Scientist: The target is ribosomal small subunit pseudouridine synthase A from Escherichia coli.

Target sequence: MRLDKFIAQQLGVSRAIAGREIRGNRVTVDGEIVRNAAFKLLPEHDVAYDGNPLAQQHGPRYFMLNKPQGYVCSTDDPDHPTVLYFLDEPVAWKLHAAGRLDIDTTGLVLMTDDGQWSHRITSPRHHCEKTYLVTLESPVADDTAEQFAKGVQLHNEKDLTKPAVLEVITPTQVRLTISEGRYHQVKRMFAAVGNHVVELHRERIGGITLDADLAPGEYRPLTEEEIASVV

Starting minibinder: MSERLEEAFRRLIEHLPPFSVIRRVAEDMLEEVKQGEASPEEIRDLLQEVQEKAPGEKSIEKGAEDLEEVLEEESQ

Folding the sequences together gives this model.
């Protein structure tokens, strides 16, 4: 493989930008600076960028990201920036969200290239719990927790929502734990009981809780315990 | 290279995602602008990539458009 192609793939940039980085002495092969963009990489070569090793094969990667407003989890949306902009990782274009958030929703996104792990989170069969901090336009009605525990009818859905747990923090701020991922589900559940979601922030996916000190747009690798908590 | 080009670069950079390769590349190009060694062709490559990867982000789009305008004026 050509070095410029490899660096472009690893950095998630064009080959033009990769070529600039190579000519700028930022790339080493087997510890030696290589400025030739056409250098032919062999599988045994150790490549580094700014002293950071770039593996020619990647094992599974798992990150938590605190998603800010205004970013989409999809790479095929031409009109909005993707959450991949926050990931300073090799071959970041292979990472995907395990459980997407809407553009205006904030909070916990799990980024991975492990499709089987991701499927255990997103598959309805696994009933992976998710907890949201919800800001409401109107004070939550006294019977809302009971309605969500029994399930609510969403427009154009055959089945009621699965049992969900509502914790009231203030009259207009609640935590909602759901075990499924229907389209815009949290927003539609509150609409079904005559309320409107003003802000939506995901705090937890299964056994993985968003760090309180992880700022919007920041990310970190998951721990082994966090990875294993997805069953 | 003008102070206008330097300022336009700074305004773009502050809207790019922190810790991104693109932001770091832009910061390196800003240093070249400060030293009078900027390559207009490489700056245009950066602008094309920023616009392709951040459609609909108003602050980034405006920063890229402003930088492109300054670059064109200084190329004449």
């Amino acid at each position: 493989m050509r070095l410029d192609k490899f660096i472009a793939q690893q950095l998630g940039v064009s080959r033009a930008i990769a070529g600039r980085e190579i000519r700028g002495n930022r790339v080493t092969v087997d510890g030696e600076i290589v400025r030739n963009a056409a250098f032919k990489l062999l599988p045994e070569h150790d490549v580094a960028y700014d002293g950071n090793p770039l593996a020619q094969q990647h094992g599974p990667r798992y990150f938590m990201l605190n998603k800010p407003q205004g970013y989409v989890c999809s790479t095929d949306d031409p009109d909005h920036p993707t959450v991949l902009y926050f990931l300073d990782e090799p071959v970041a274009w292979k990472l995907h969200a395990a459980g997407r958030l809407d553009i205006d929703t904030t909070g916990l996104v799990l980024m991975t290239d492990d499709g089987q792990w991701s499927h255990r989170i997103t598959s309805p069969r696994h009933h992976c719990e998710k907890t949201y901090l919800v800001t409401l336009e109107s004070p939550v009605a006294d019977d809302t927790a009971e309605q969500f525990a029994k399930g609510v009818q969403l427009h154009n859905e055959k089945d009621l929502t699965k049992p969900a747990v509502l914790e009231v923090i203030t009259p207009t701020q609640v935590r909602l734990t759901i075990s499924e991922g229907r389209y815009h589900q949290v927003k539609r559940m509150f609409a079904a009981v005559g309320n409107h979601v003003v802000e939506l922030h995901r705090e937890r996916i299964g056994g993985i809780t968003l760090d309180a000190d992880l700022a919007p747009g920041e990310y970190r690798p998951l721990t082994e315990e966090e990875i294993a908590s997805v069953v | 290279m003008s102070e206008r080009l330097e300022e336009a670069f700074r305004r773009l950079i502050e809207h790019l995602p922190p810790f991104s390769v693109i932001r770091r590349v832009a910061e390196d190009m800003l240093e070249e602008v400060k030293q009078g060694e900027a390559s207009p062709e490489e700056i245009r490559d950066l602008l094309q990539e920023v616009q392709e990867k951040a459609p609909g982000e108003k602050s980034i789009e405006k920063g890229a458009e402003d930088l492109e305008e300054v670059l064109e004026e200084e190329s004449q």

Colleague: All structures and effects here are computed predictions, untested by experiment.

Scientist: With the starting binder as the template, what do Glu49Asp and Lys53Trp do in its third helix?

Colleague: They are expected to leave affinity about the same. One shortens an acid and the other replaces a flexible positive side chain with a large aromatic one, but neither template nor mutant can be placed reliably on the target. The template stays.

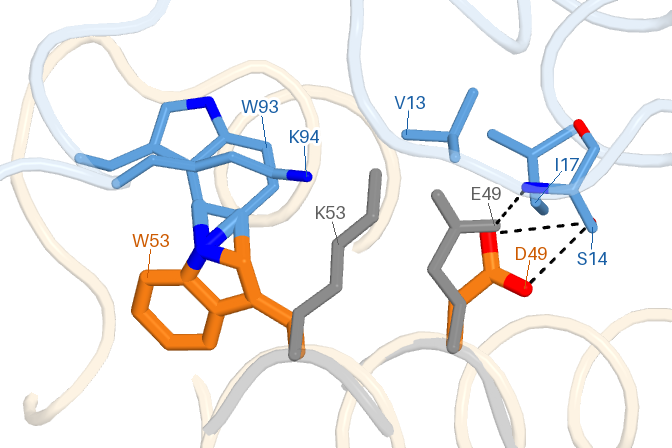
Glu49Asp and Lys53Trp near target Val13, Ser14 and Trp93, with the old binder overlaid on the new pose, old side chains gray, new ones orange and target residues blue. Each close-up shows one of several predicted models, with close polar atoms joined by dashes; a bond that most other predictions lack is treated as absent in the text.

Scientist: What about Asp28Arg with Met29Glu, in the second helix?

Colleague: That pair is predicted to impair binding. It reverses one charge and adds another in place of a hydrophobic side chain. With no dependable pose before or after, contacts cannot explain the decline.

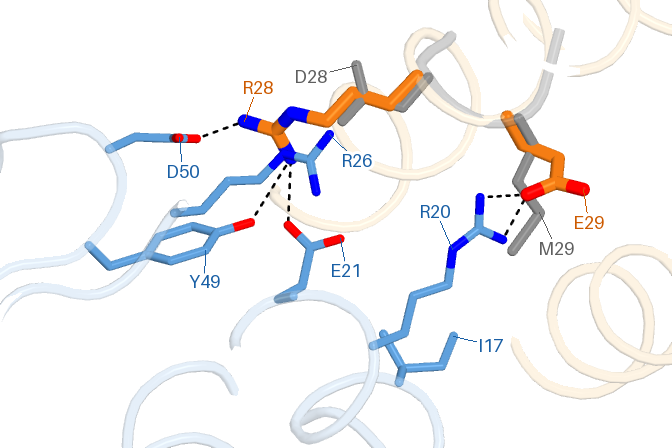
Asp28Arg and Met29Glu with target Arg20, Glu21 and Arg26.

Scientist: And Asp28Glu, Glu52Gln and Lys53Trp together?

Colleague: The calculation is essentially indifferent. Lengthening one acid, neutralizing another and adding an aromatic ring still leave the binder's placement uncertain.

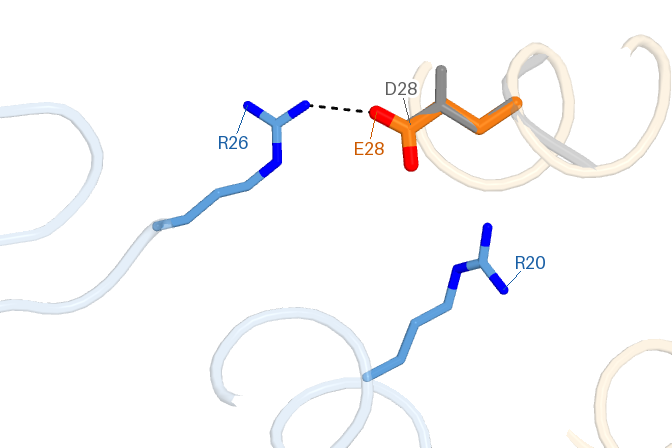
Asp28Glu near target Arg20 and Arg26, with the old binder overlaid on the new pose.

Scientist: How do the loop mutations Pro17Phe and Phe19Asn fare?

Colleague: Predicted binding hardly changes. Contacts do emerge: binder Phe17 rests against target Phe86, Gly217 and Glu218, while binder Asn19 grazes target Asp88. They bring no clear advantage, so the mutations are dropped.

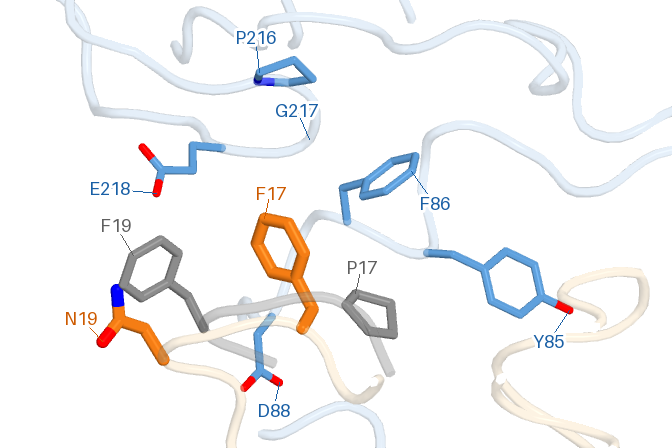
Pro17Phe and Phe19Asn with target Phe86, Asp88, Gly217 and Glu218.

Scientist: What comes of Phe19His, Leu46Val and Gly56Tyr?

Colleague: They are expected to reduce affinity. Valine suits a helix less well than leucine, and replacing glycine restricts a loop, but there is no trustworthy interface to identify a cause.

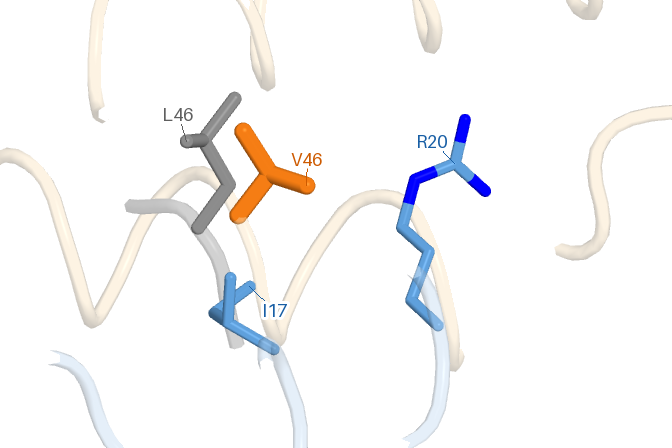
Leu46Val near target Ile17 and Arg20, with the old binder overlaid on the new pose.

Scientist: Suppose Glu49Asp is paired with Ile22Asn.

Colleague: Expected affinity stays roughly level. The second helix exchanges a hydrophobic side chain for a polar one, and the binder still finds no definite site.

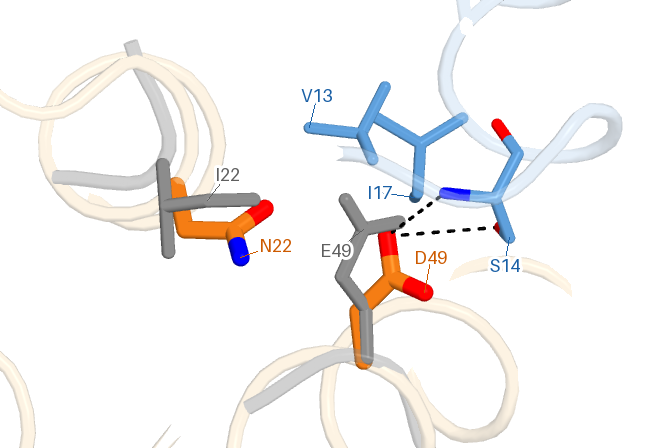
Glu49Asp and Ile22Asn with target Val13, Ser14 and Ile17, the old binder overlaid on the new pose.

Scientist: And Arg24Asn with Lys53Val?

Colleague: This mutant is disfavored by the calculation. Both mutations remove a positive charge and introduce a poorer helix former, though the poses are too uncertain to explain the result. The starting binder remains the template.

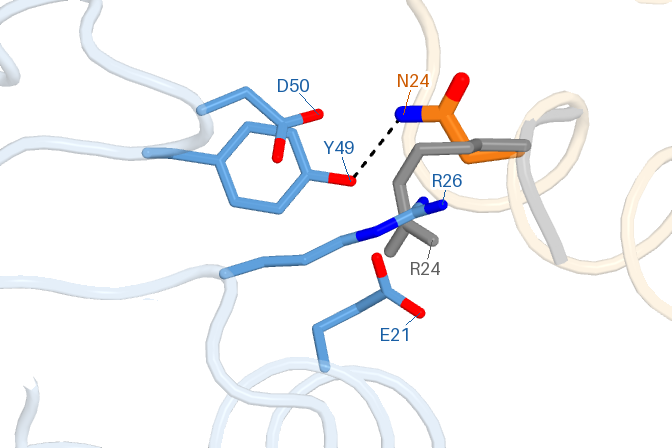
Arg24Asn near target Glu21, Arg26, Tyr49 and Asp50, with the old binder overlaid on the new pose.

Scientist: What happens with Glu49Asp and Glu52Gln?

Colleague: Together they are predicted to improve binding, and this mutant becomes the template. A defined pose appears, with binder Asp49 lying against target Val13, Ser14 and Ile17 and hydrogen bonding to the side chain and backbone of Ser14. A short carboxylate suits such a polar spot. Binder Gln52 has no consistent target contact. Both mutations appear in earlier neutral mutants, so neither can take the credit alone.

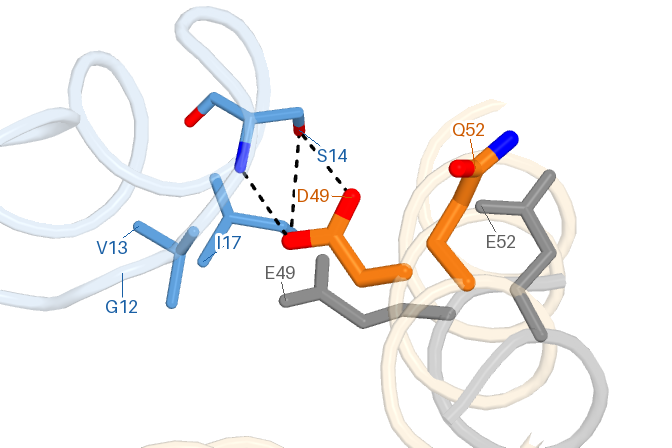
Glu49Asp and Glu52Gln with target Gly12, Val13, Ser14 and Ile17.

Scientist: On that template, what do Leu46Val, Ala54Leu and Pro55Asn do?

Colleague: They are expected to reduce affinity slightly. Binder position 46 brushes target Ile17 either way, and position 54 stays against target Tyr85. In the binder's loop, Pro55 only skims target Pro78 through Pro81, whereas Asn55 hydrogen bonds to the backbone of target Asp77 and His80 and leans on Pro81. However, binder Val25 and Met29 lose their packing against target Glu21 and Arg20, respectively, which may outweigh the new bonds.

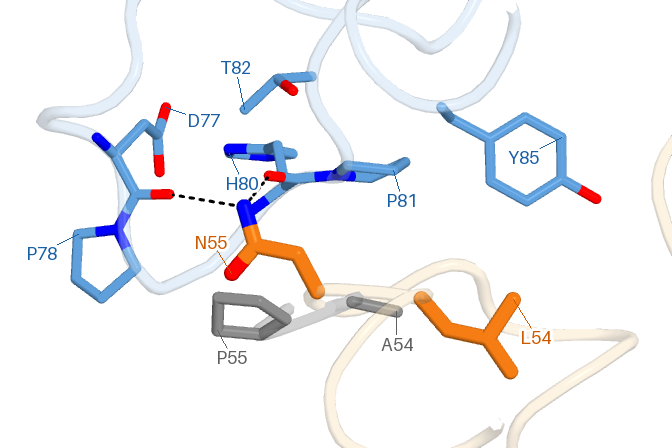
Pro55Asn and Ala54Leu with target Asp77, His80, Pro81 and Tyr85.

Scientist: How about Met29Leu with Asp45Gly?

Colleague: The calculation strongly disfavors them. In the template, binder Met29 lies against target Arg20 and binder Asp45 against target Ala16; the mutant has no reliable pose. Branched leucine may follow the arginine less easily than methionine does, and glycine may loosen the third helix.

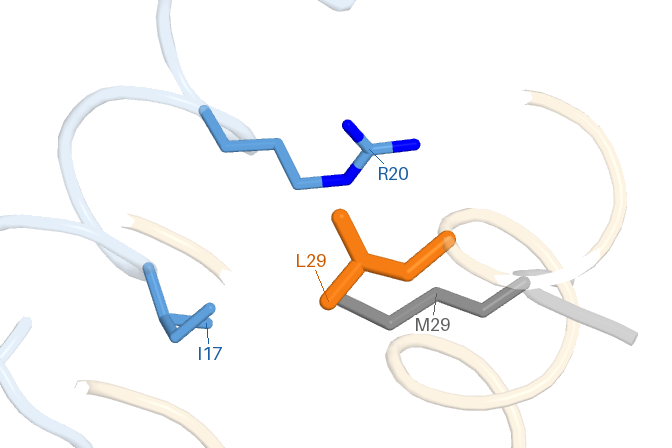
Met29Leu with target Ile17 and Arg20.

Scientist: And if Asp45Gly comes with Ile22Leu instead?

Colleague: That is predicted to impair binding too, and the pose again becomes uncertain. Binder Ile22 has no lasting target contact, so suspicion falls on the shared glycine and the loss of packing against target Ala16. Still, no mutant isolates it, and the template is unchanged.

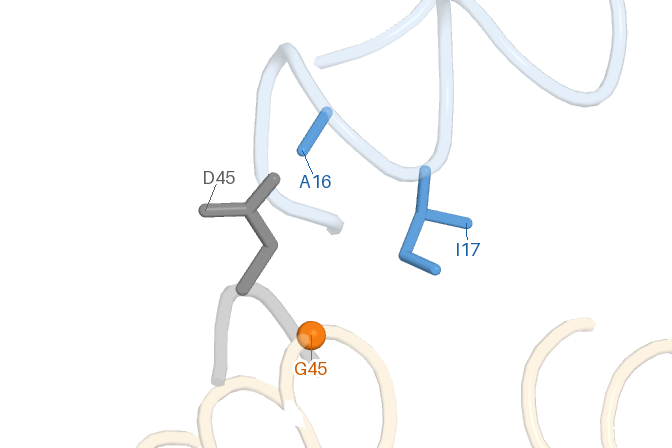
Asp45Gly with target Ala16 and Ile17.

Scientist: What do Asp28Glu and Ala54Tyr give?

Colleague: They are expected to enhance affinity, and both enter the template. Binder Asp28 forms a salt bridge with target Arg26; the longer Glu28 also reaches target Arg20, though it remains near the like charge of target Glu21. Binder Tyr54 meets target Tyr85, as alanine does, but offers a broader surface. Binder Lys53 also gains a hydrogen bond to the backbone of target Leu11. Either mutation could contribute.

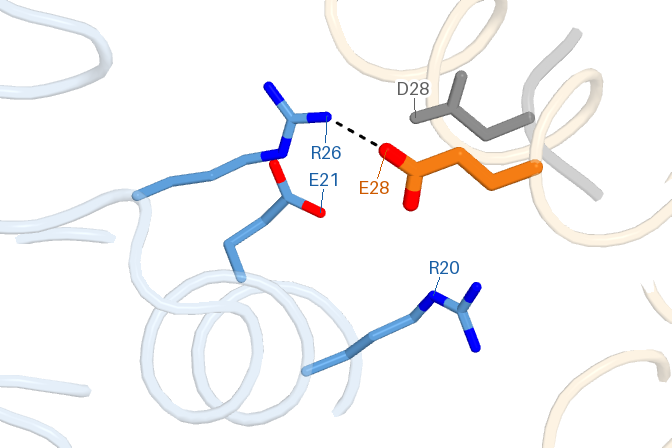
Asp28Glu with target Arg20, Glu21 and Arg26.

Scientist: What about Val25Ile, Met29Leu and Lys53Trp?

Colleague: This combination is predicted to impair binding severely. The template's Val25 and Met29 sit against target Ile17 and Arg20, and its Lys53 hydrogen bonds to the backbone of target Leu11 and Gly12. The mutant cannot be placed with confidence. Met29Leu again accompanies a large decline, suggesting that methionine's flexibility matters, although its effect is not separated from the others.

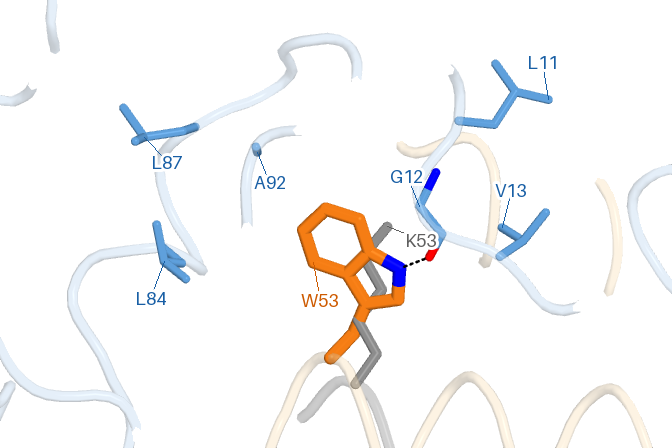
Lys53Trp with target Leu11, Gly12, Val13 and Leu84.

Scientist: And Arg24Tyr, Glu42Trp and Ile60Leu?

Colleague: Expected affinity falls sharply, and no clear pose survives. Binder Arg24 forms salt bridges with target Glu21 and Asp50 and a hydrogen bond with target Tyr49, while binder Glu42 pairs with target Arg20 and Arg23. Neutral aromatics cannot replace those charge pairs, which plausibly explains the loss. Reshaping binder Ile60, which touches target Tyr85, may add to it.

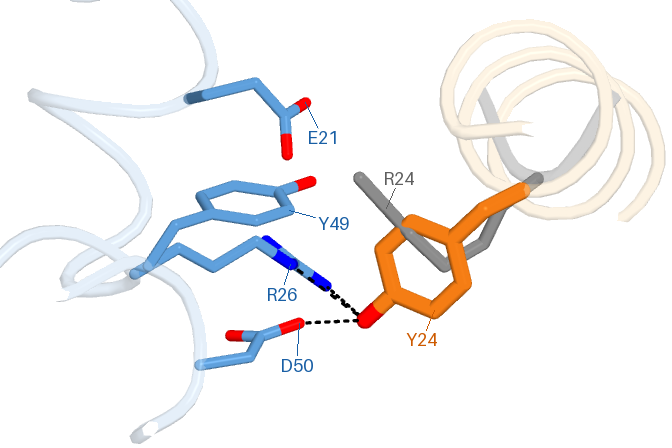
Arg24Tyr with target Glu21, Arg26, Tyr49 and Asp50.

Scientist: How does Val21Ile with Glu57Leu compare?

Colleague: It is disfavored by the calculation, so the template stands. Binder Val21 nestles against target Leu11 and Tyr49. Binder Glu57, in a loop, hydrogen bonds to target Tyr71 and lies along Pro81 and Tyr85. The mutant's placement is uncertain; perhaps leucine's lack of a polar tip hurts, or isoleucine fits poorly.

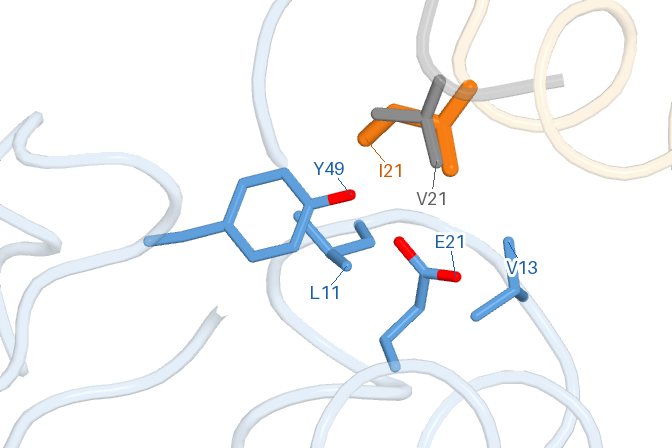
Val21Ile with target Leu11, Val13, Glu21 and Tyr49.

Scientist: What happens with Val21Phe, Lys53Trp and Glu57Gln?

Colleague: They are predicted to improve binding greatly, and all three join the template. Binder Phe21 gives up valine's contact with target Tyr49 but spreads across target Leu11, Val13, Ile17 and Glu21, and its backbone hydrogen bonds to target Asp88. Binder Trp53 keeps lysine's bond to the backbone of target Gly12, loses that to Leu11, and packs against target Val13 and Trp93. Binder Gln57 stays on target Pro81 and Tyr85, shifting its hydrogen bond from target Tyr71 to the backbone of Thr82.

Binder Glu42, Asp45 and Gln52 also gain packing against target Arg20, Ser14 and Trp93, respectively. The rings probably cover the hydrophobic surface around target Val13 more fully, but the gain belongs to the set, since Lys53Trp also occurs in neutral and strongly disfavored mutants.

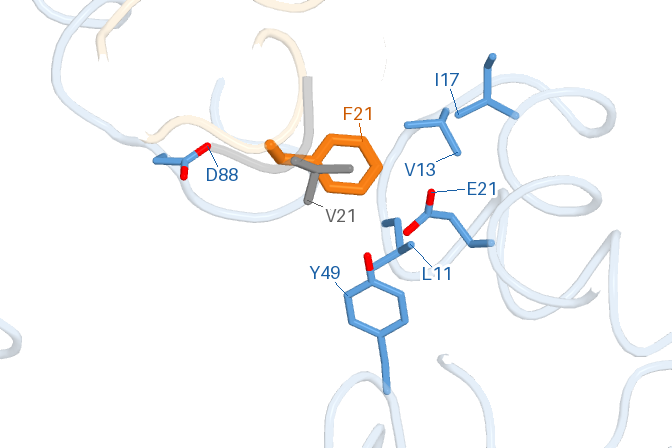
Val21Phe with target Leu11, Val13, Ile17, Glu21 and Asp88.

Scientist: And Phe21Arg with Ile60Lys?

Colleague: These are expected to reduce affinity drastically. They put positive charges where binder Phe21 covers a largely hydrophobic patch and binder Ile60 meets target Tyr85, and the pose is no longer reliable. The cost of burying charge is a likely reason.

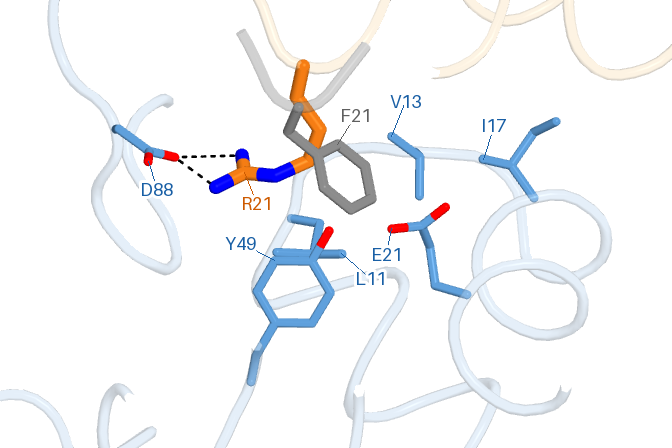
Phe21Arg with target Leu11, Val13, Ile17 and Glu21.

Scientist: Which design is best overall?

Colleague: The template carrying Val21Phe, Asp28Glu, Glu49Asp, Glu52Gln, Lys53Trp, Ala54Tyr and Glu57Gln. It is predicted to bind far better than the starting binder, with a confidently modelled interface.

Its sequence is: MSERLEEAFRRLIEHLPPFSFIRRVAEEMLEEVKQGEASPEEIRDLLQDVQQWYPGQKSIEKGAEDLEEVLEEESQ

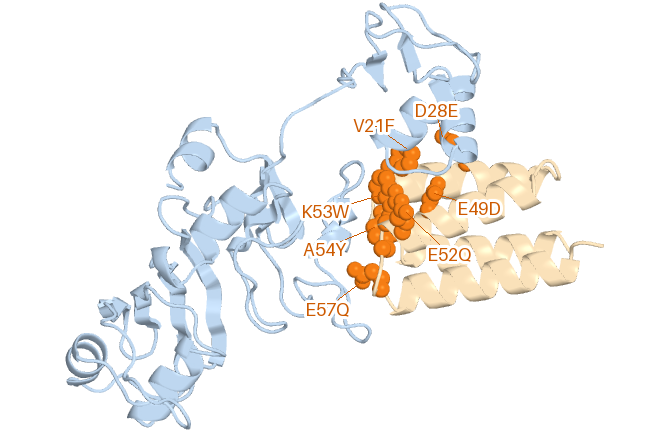
The final complex, with the target pale blue, the binder pale orange and side chains that differ from the start as orange spheres.

Scientist: So what does this target want from a binder?

Colleague: The predictions favor large aromatics at binder positions 21 and 53, supported by Val25, to cover target Leu11, Val13, Ile17 and Trp93. They also favor uncharged packing around target Tyr85, supplied by binder Pro17, Tyr54, Gln57 and Ile60, with a polar tip at position 57 for hydrogen bonding.

Beside these patches, the preferred designs match the target's polar groups. Binder Asp49 hydrogen bonds to target Ser14. Binder Glu28, Glu32 and Glu42 pair with target Arg20, the last also reaching target Arg23, and flexible binder Met29 packs alongside. Binder Arg24 complements target Glu21.

The predictions argue against positive charges at binder positions 21 and 60, aromatics replacing the charges at 24 and 42, glycine at 45 and leucine at 29. Each of these preferences is inferred from combined mutations and may depend on its neighbors.